Reshaping a nanobody against the small subunit of exodeoxyribonuclease 7

The starting design is a nanobody that sits against a largely helical face of its target, the exodeoxyribonuclease 7 small subunit from Sphingobacterium. Every structure and binding change described here is a computational prediction, not an experimental observation.

Target sequence: MENKYTYKDAFEELQEIVSAIETGDIPVDELTVKITRASSLLEICKAKLTDSEAEVEKLLQKLEKENPSDPAADTEA

Starting nanobody, numbered sequentially along the chain: QVQLQESGGGLVQAGGSLRLSCAASGTTSSIIIMGWYRQAPGKEREFVATIDNLGLILYADSVKGRFTISRDNAKNTVYLQMNSLKPEDTAVYYCAVTRRGSGLRMYWGQGTQVTVSS

Backbone model:
Amino acid sequence: MENKYTYKDAFEELQEIVSAIETGDIPVDELTVKITRASSLLEICKAKLTDSEAEVEKLLQKLEKENPSDPAADTEA
Amino acid sequence: QVQLQESGGGLVQAGGSLRLSCAASGTTSSIIIMGWYRQAPGKEREFVATIDNLGLILYADSVKGRFTISRDNAKNTVYLQMNSLKPEDTAVYYCAVTRRGSGLRMYWGQGTQVTVSS
Repeated sequence: MENKYTYKDAFEELQEIVSAIETGDIPVDELTVKITRASSLLEICKAKLTDSEAEVEKLLQKLEKENPSDPAADTEA
Repeated sequence: QVQLQESGGGLVQAGGSLRLSCAASGTTSSIIIMGWYRQAPGKEREFVATIDNLGLILYADSVKGRFTISRDNAKNTVYLQMNSLKPEDTAVYYCAVTRRGSGLRMYWGQGTQVTVSS
């Protein structure tokens, strides 16, 4: 999987589509395709955010393991 | 600039099949959507099928299960396999592409006539 779209690329294109819809510059016969593409770009944005949240969670868990308020860390042999 | 070259139209009996092709040349790295639209006499142009660079394929409800869109990325060519053709499918079929950025303008081919006789 090499996703050619970064979050920034997807979001910028999504904004272009929304702007074109708001100004009424999209012919009706093109509207369904553009809306459906906007929906796909939104899903890419959501997936990228979900992945970032998962990465942050893993980092927090790693930091908790390395610096726990853990009885084992207080144990003297 | 993108240039589009369509082929494959013609006359066919109802129930028959045709395969349309559209080759894109020029600035093809900027193409994000390729597809087909059609316009029948006395009607507005309508969407038929698209395939985009994200892997999304869309069909109009009227052609689902009968038409198949595909793309050859190495040749920048989009195909439309049309099976189980009906007289209602008679139209000029236009290849269309969308390039990245710049208002998402559509670039259109010259169109190819498809006529389905009953």

The binder's Ile33, Phe47 and Thr50 gather around target Val33, while its Asp52 and Asn53 meet target Arg37 with a salt bridge and a hydrogen bond. CDR3 reaches target Ile17, Glu30 and Lys34, and framework Arg45 pairs with target Asp29. Each mutant carries two substitutions in the binder and is compared with the working design, the best so far.

The first mutant combines R105G and M106N in CDR3. Arg105 has no stable partner, and Met106 rests on target Glu30. The pair is predicted to boost binding greatly and is carried forward. Gly105 also makes no lasting contact and Asn106 stays against Glu30, but the binder's Ile33 and Thr98 now reach target Lys34, and its Tyr37 meets Glu30. Removing two long side chains may let the surfaces settle closer together.

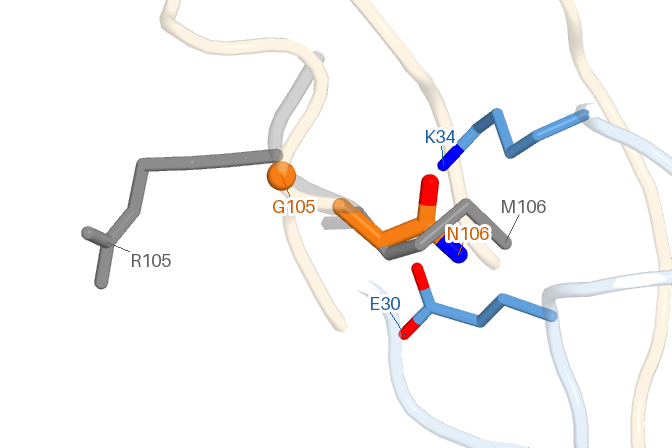
M106N and R105G near target Glu30 and Lys34, with old side chains in gray, new ones in orange and target residues in blue. Throughout, dashed lines are the polar contacts of just the one model drawn; only those that persist from model to model count as bonds in the text.

Next come L54F and L104G. In CDR2, Leu54 touches target Tyr5, Arg37 and Ile44; in CDR3, Leu104 lies against target Glu16 and Ile17 and hydrogen bonds to Lys34 through its backbone. The model predicts a boost in binding, so this becomes the working design. Phe54 extends its contacts to target Met1, Ser40 and Leu41, suggesting that a broad ring suits this partly hydrophobic patch. Gly104 keeps the backbone bond, and Asn106 gains hydrogen bonds to target Glu30 and Lys34. These gains apparently outweigh the lost leucine packing, the Ile33 contact with target Lys34 and a Gly103 bond to target Glu16.

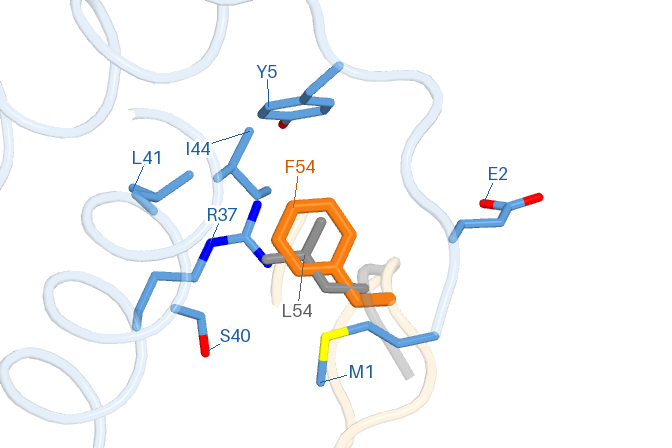
L54F among target Met1, Tyr5, Arg37, Ser40, Leu41 and Ile44.

N53V and T98L replace Asn53, which hydrogen bonds to target Arg37, and Thr98, which leans on target Lys34. They are predicted to diminish binding sharply and are dropped. The model cannot place this mutant reliably, so its contacts are unknown. Both substitutions remove a polar group beside a positive charge, which may be costly.

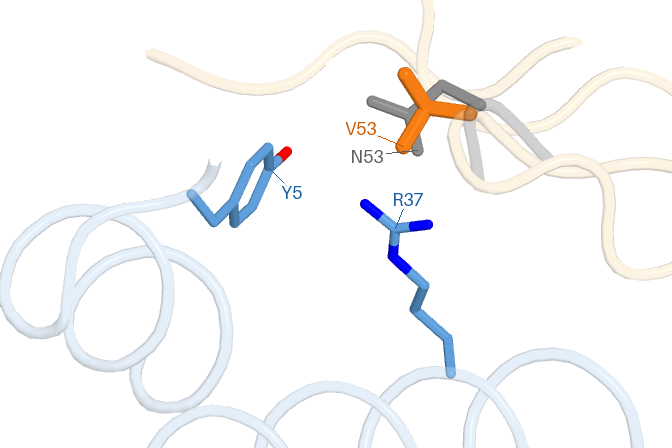
N53V laid onto the working design's pose, near target Tyr5 and Arg37.

T50W and G104R enlarge two small residues: CDR2's Thr50, which touches target Val33, and Gly104, whose backbone bonds to target Lys34. Predicted binding is greatly diminished, and neither is kept. No dependable pose emerges. Tryptophan could crowd Val33 and arginine could be repelled by Lys34, but the two effects cannot be separated.

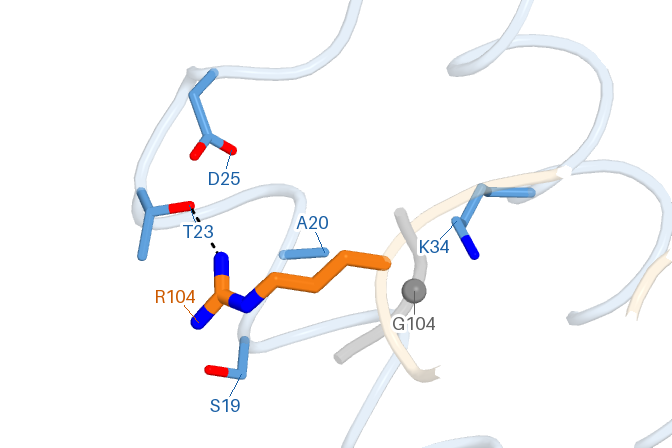
G104R with target Ser19, Ala20, Thr23, Asp25 and Lys34.

L58F alters a CDR2 leucine lying across target Val33 and Thr36, while G104S adds a small side chain at the backbone link to target Lys34. This mutant is predicted to diminish binding substantially and is set aside. Phe58 exchanges Val33 for target Thr32, and Ser104 only brushes the target, losing the backbone bond. Thr98 switches from packing to hydrogen bonding with Lys34, evidently too little to compensate.

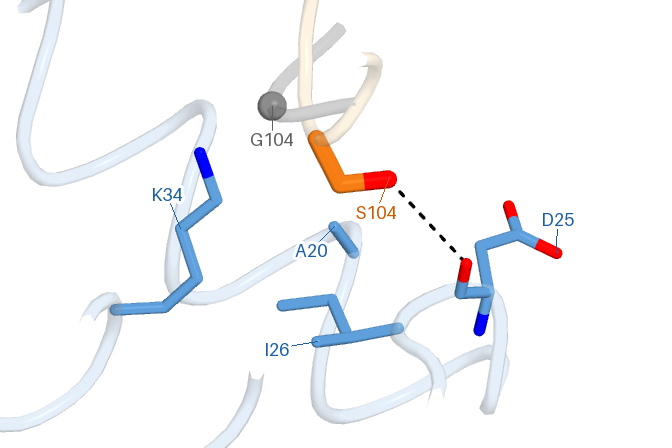
G104S near target Ala20, Asp25, Ile26 and Lys34.

N53D and T98S make smaller changes to the residues facing target Arg37 and Lys34, respectively. The prediction is diminished binding, and the working design stands. Asp53 forms a salt bridge with Arg37, but Ser98, lacking threonine's methyl group, scarcely reaches Lys34. The lost packing may matter, and a second negative charge beside the binder's Asp52 may cost more than it earns.

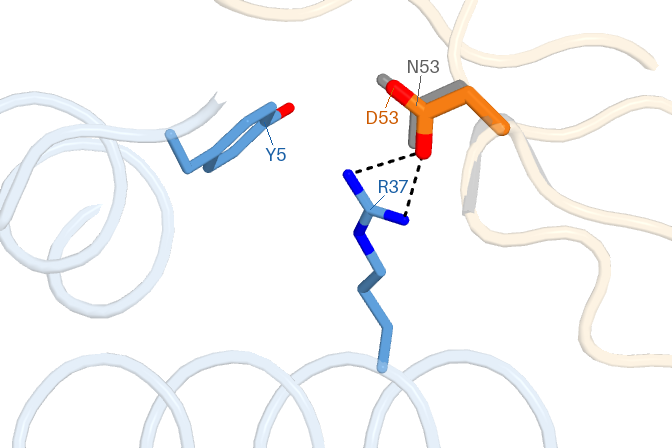
N53D beside target Tyr5 and Arg37.

L58Y and G104E change the leucine on target Val33 and Thr36 and the glycine bonded to target Lys34. Together they are predicted to diminish binding severely, so both are discarded. With no trustworthy pose, the cause is uncertain, though this is again an aromatic ring at 58 combined with a polar side chain at 104.

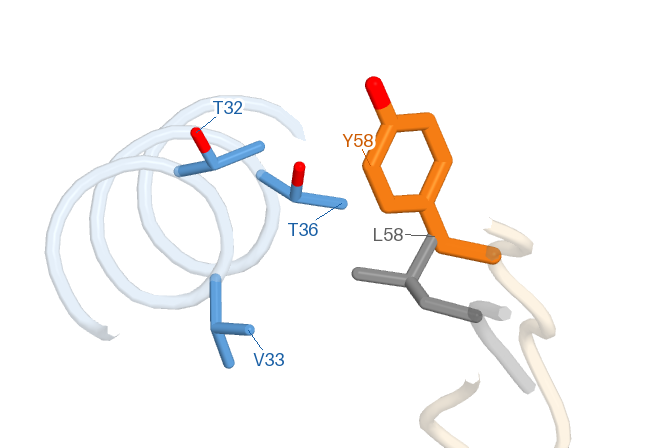
L58Y with target Thr32, Val33 and Thr36.

I33D and F54I affect CDR1's Ile33, which sits against target Val33 and Arg37, and Phe54, which covers the patch around target Tyr5 and Ile44. Binding is predicted to diminish steeply, and the mutant is rejected. Asp33 only grazes its former partners, Ile54 retains just a faint touch on Arg37, and Asn106 loses its bond to target Lys34. Aspartate probably suits the valine surface poorly, while isoleucine seems unable to span the ring's patch.

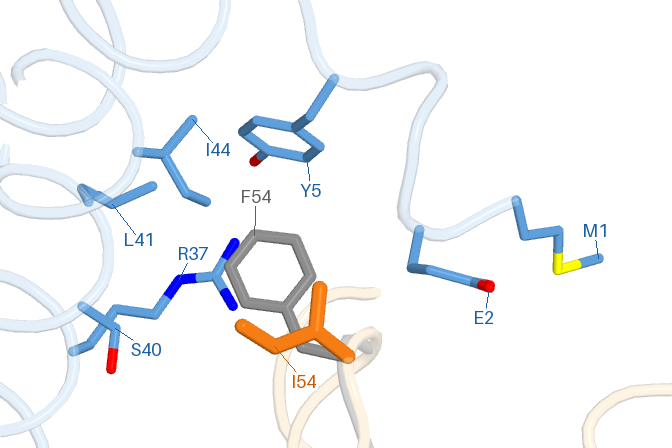
F54I with target Met1, Tyr5, Arg37, Ser40, Leu41 and Ile44.

In T50P with N106G, the old residues are the threonine against target Val33 and the asparagine bonded to target Glu30 and Lys34. The pair is predicted to diminish binding greatly and is not retained. Its placement is uncertain. Proline may distort the strand leading into CDR2, and glycine has no side chain to bridge the two charges.

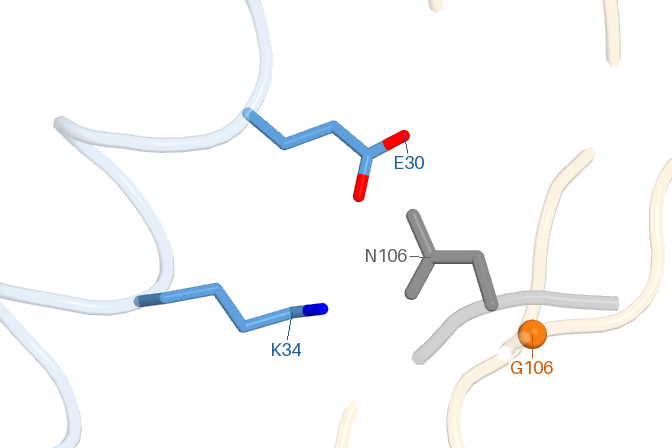
N106G laid onto the working design's pose, near target Glu30 and Lys34.

I33F and R100Y introduce aromatic rings. Ile33 contacts target Val33 and Arg37, whereas CDR3's Arg100 only skims target Tyr5, Asp9, Glu13 and Glu16. A large drop in binding is predicted, leaving the working design unchanged. The model finds no convincing arrangement. Phenylalanine may be too bulky for the center of the interface, and tyrosine gives up a positive charge near an acidic stretch.

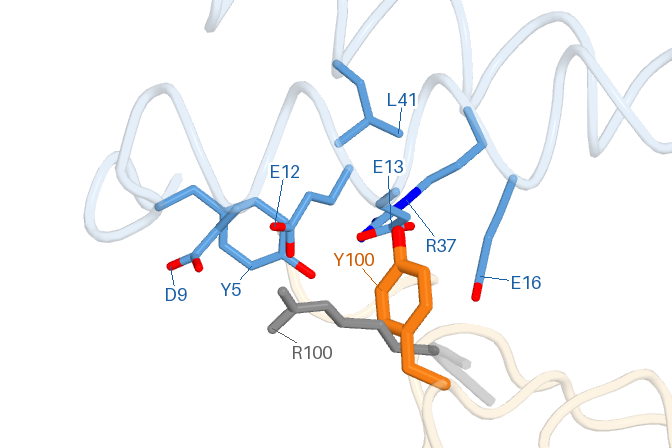
R100Y laid onto the working design's pose, near target Tyr5, Asp9, Glu12, Glu13 and Glu16.

R100N and G104E replace that loosely placed arginine and the glycine bonded to target Lys34. These are predicted to diminish binding heavily and are abandoned. Asn100 settles on target Tyr5, but Glu104 finds no lasting partner, and the binder's Ile33 and Thr98 slip off target Val33 and Lys34. Both substitutions make CDR3 more negative, which plausibly hurts beside an acidic surface.

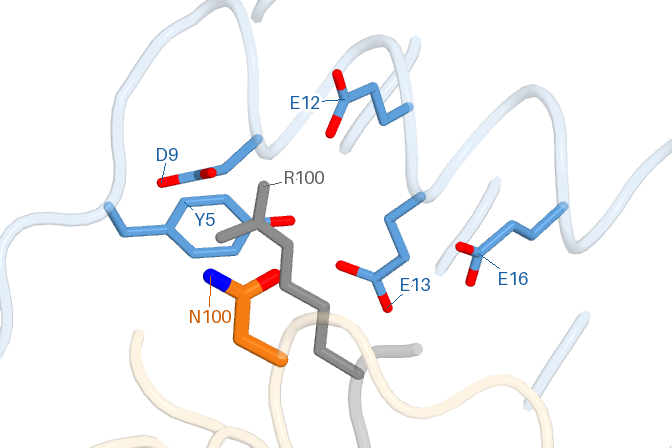
R100N near target Tyr5, Asp9, Glu12, Glu13 and Glu16.

L56S and G105T involve two marginal contacts: CDR2's Leu56 brushes target Thr36 and Ser40, and Gly105 brushes target Lys34. The mutant is predicted to diminish binding and goes no further. Neither new residue engages the target steadily, and Thr98 trades its packing on Lys34 for a hydrogen bond. The contacts explain little, although a branched residue at 105 could restrict the loop.

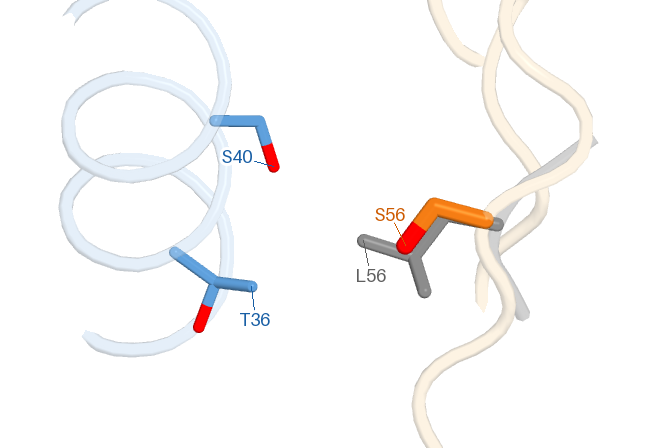
L56S near target Thr36 and Ser40.

I32T changes a CDR1 residue resting on target Glu13 and Arg37, and S102H a CDR3 residue just within reach of target Glu16. The combination is predicted to boost binding and becomes the working design. Thr32 keeps the same partners, and His102 still only grazes Glu16, so the contacts do not account for the gain. Threonine's hydroxyl may simply be more comfortable between charged residues.

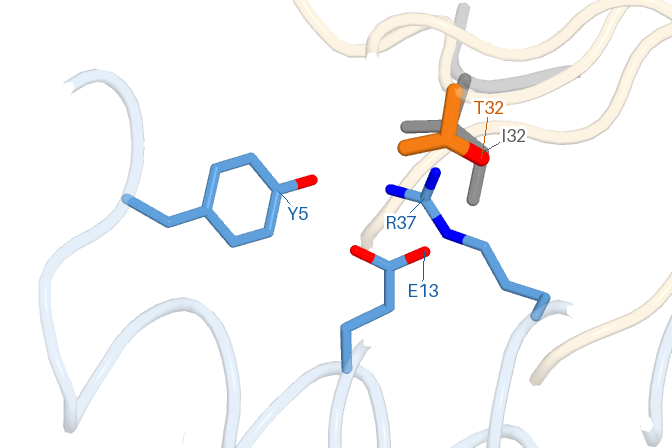
I32T with target Tyr5, Glu13 and Arg37.

L56T and G101L follow. Leu56 lightly touches target Thr36 and Ser40, and the backbone of CDR3's Gly101 bonds to target Glu16. Predicted binding is essentially unchanged, and the pair is not adopted. Thr56 remains peripheral, while Leu101 preserves the backbone bond and meets target Glu12. Arg100 gains target Asp9 and a salt bridge to Glu12 but leaves Tyr5, and the binder's Thr32 leaves target Glu13, so gains and losses may cancel.

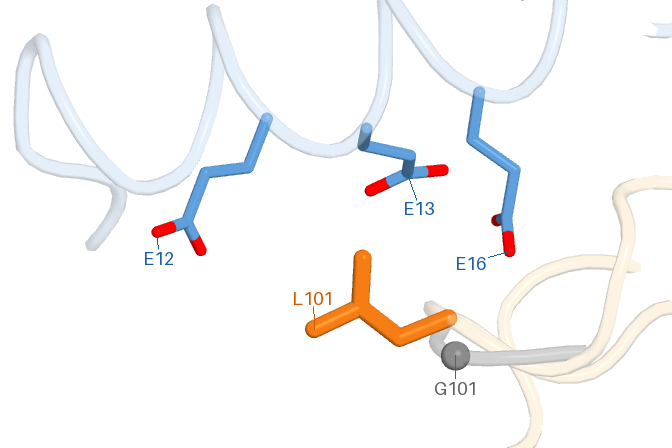
G101L beside target Glu12, Glu13 and Glu16.

N53D returns with G101D, replacing residues that hydrogen bond to target Arg37 and Glu16, respectively. The two aspartates are predicted to diminish binding and are left behind. Asp53 again makes its salt bridge, but Asp101 loses the backbone bond, perhaps repelled by Glu16, and the binder's Thr32 loses target Glu13. A new salt bridge does not guarantee a better design.

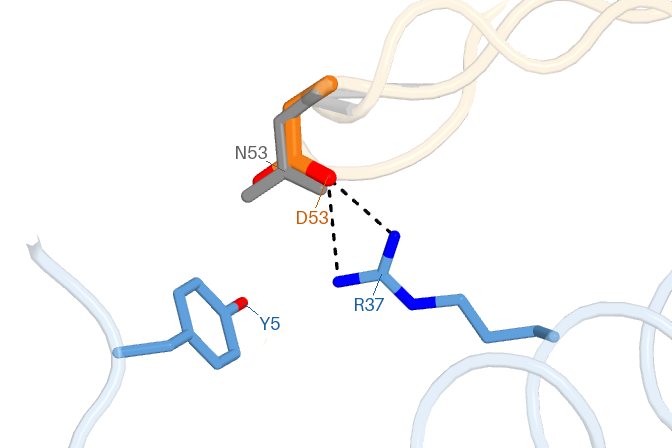
N53D near target Tyr5 and Arg37.

T32A trims the threonine on target Glu13 and Arg37, while G104R replaces the glycine bonded to target Lys34. Binding is predicted to diminish drastically, and neither substitution stays. Ala32 hardly reaches Arg37. Arg104 finds target Ser19 and Ala20 and a salt bridge with Asp25, but Thr98, Arg100 and Gly101 lose their holds on target Lys34, Glu13 and Glu16, respectively. The arginine may win its contacts by pulling CDR3 out of position.

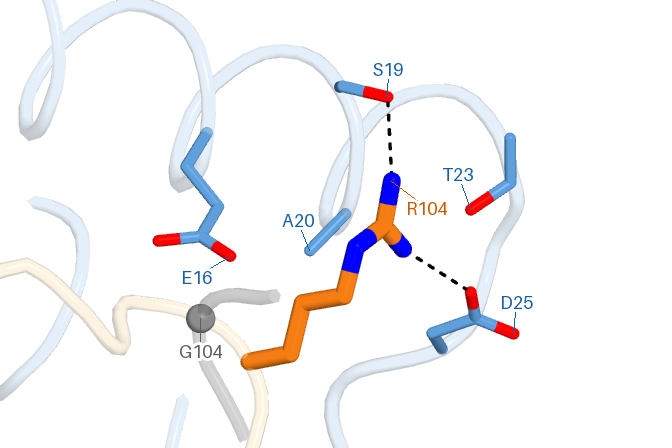
G104R with target Glu16, Ser19, Ala20, Thr23 and Asp25.

T50L and L58A alter two residues that share target Val33, with Leu58 also touching target Thr36. This exchange is predicted to diminish binding greatly and is discarded. No reliable complex results. Enlarging one side chain apparently cannot make up for shrinking the other, perhaps because the fit around Val33 depends on shape.

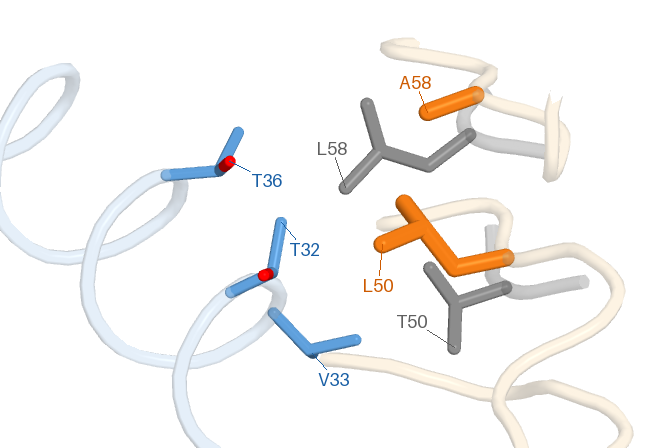
L58A and T50L with target Thr32, Val33 and Thr36.

L56T is paired with R99L in CDR3. Leu56 makes glancing contact with target Thr36 and Ser40, as Arg99 does with target Glu16. The model predicts about the same binding, so the working design is retained. Thr56 stays marginal and Leu99 has no consistent partner. Nearby changes are mixed: Arg100 gains target Asp9, while the binder's Thr32 loses target Glu13. Both substituted positions seem to contribute little directly.

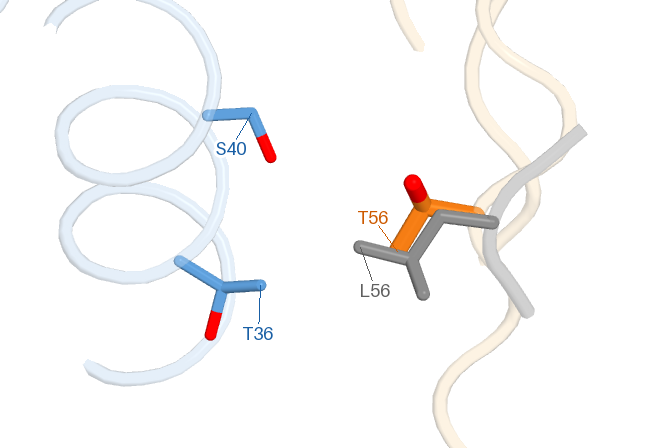
L56T near target Thr36 and Ser40.

The best design overall carries I32T, L54F, S102H, L104G, R105G and M106N. It is predicted to bind far better than the starting nanobody, and its interface is modelled with confidence.

Final sequence: QVQLQESGGGLVQAGGSLRLSCAASGTTSSITIMGWYRQAPGKEREFVATIDNFGLILYADSVKGRFTISRDNAKNTVYLQMNSLKPEDTAVYYCAVTRRGHGGGNYWGQGTQVTVSS

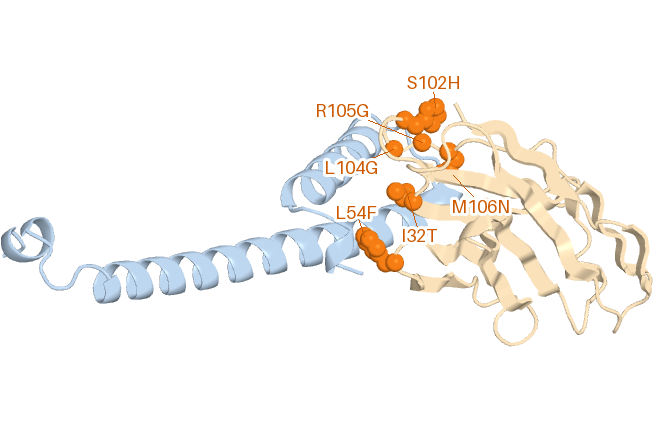
The final complex, with the target in pale blue, the binder in pale orange and side chains that differ from the start as orange spheres.

The predictions favor a binder centered on target Val33, Lys34 and Arg37, although paired substitutions leave each residue's share uncertain. Around Val33, they favor the existing fit of Ile33, Phe47, Thr50 and Leu58. Target Arg37 is served by one acid, Asp52, beside neutral Asn53 and Thr32, while aromatic Phe54 covers the neighboring Tyr5, Leu41 and Ile44 patch. Target Lys34 is best met by Thr98, the backbone of Gly104 and the amide of Asn106, which also bonds to target Glu30. Positive charges suit the acidic edges, with Arg45 at target Asp29 and Glu30 and Arg100 near target Glu13, while the backbone at 101 holds target Glu16. Positions 56 and 99 appear more forgiving.

The predictions disfavor resizing the side chains around target Val33, giving up the ring at binder position 54, adding acids at 33, 53 or 101, and placing polar or charged side chains at 104. They favor keeping glycine at 104 and 105, and treating any new contact as worthwhile only if the existing ones around it largely survive.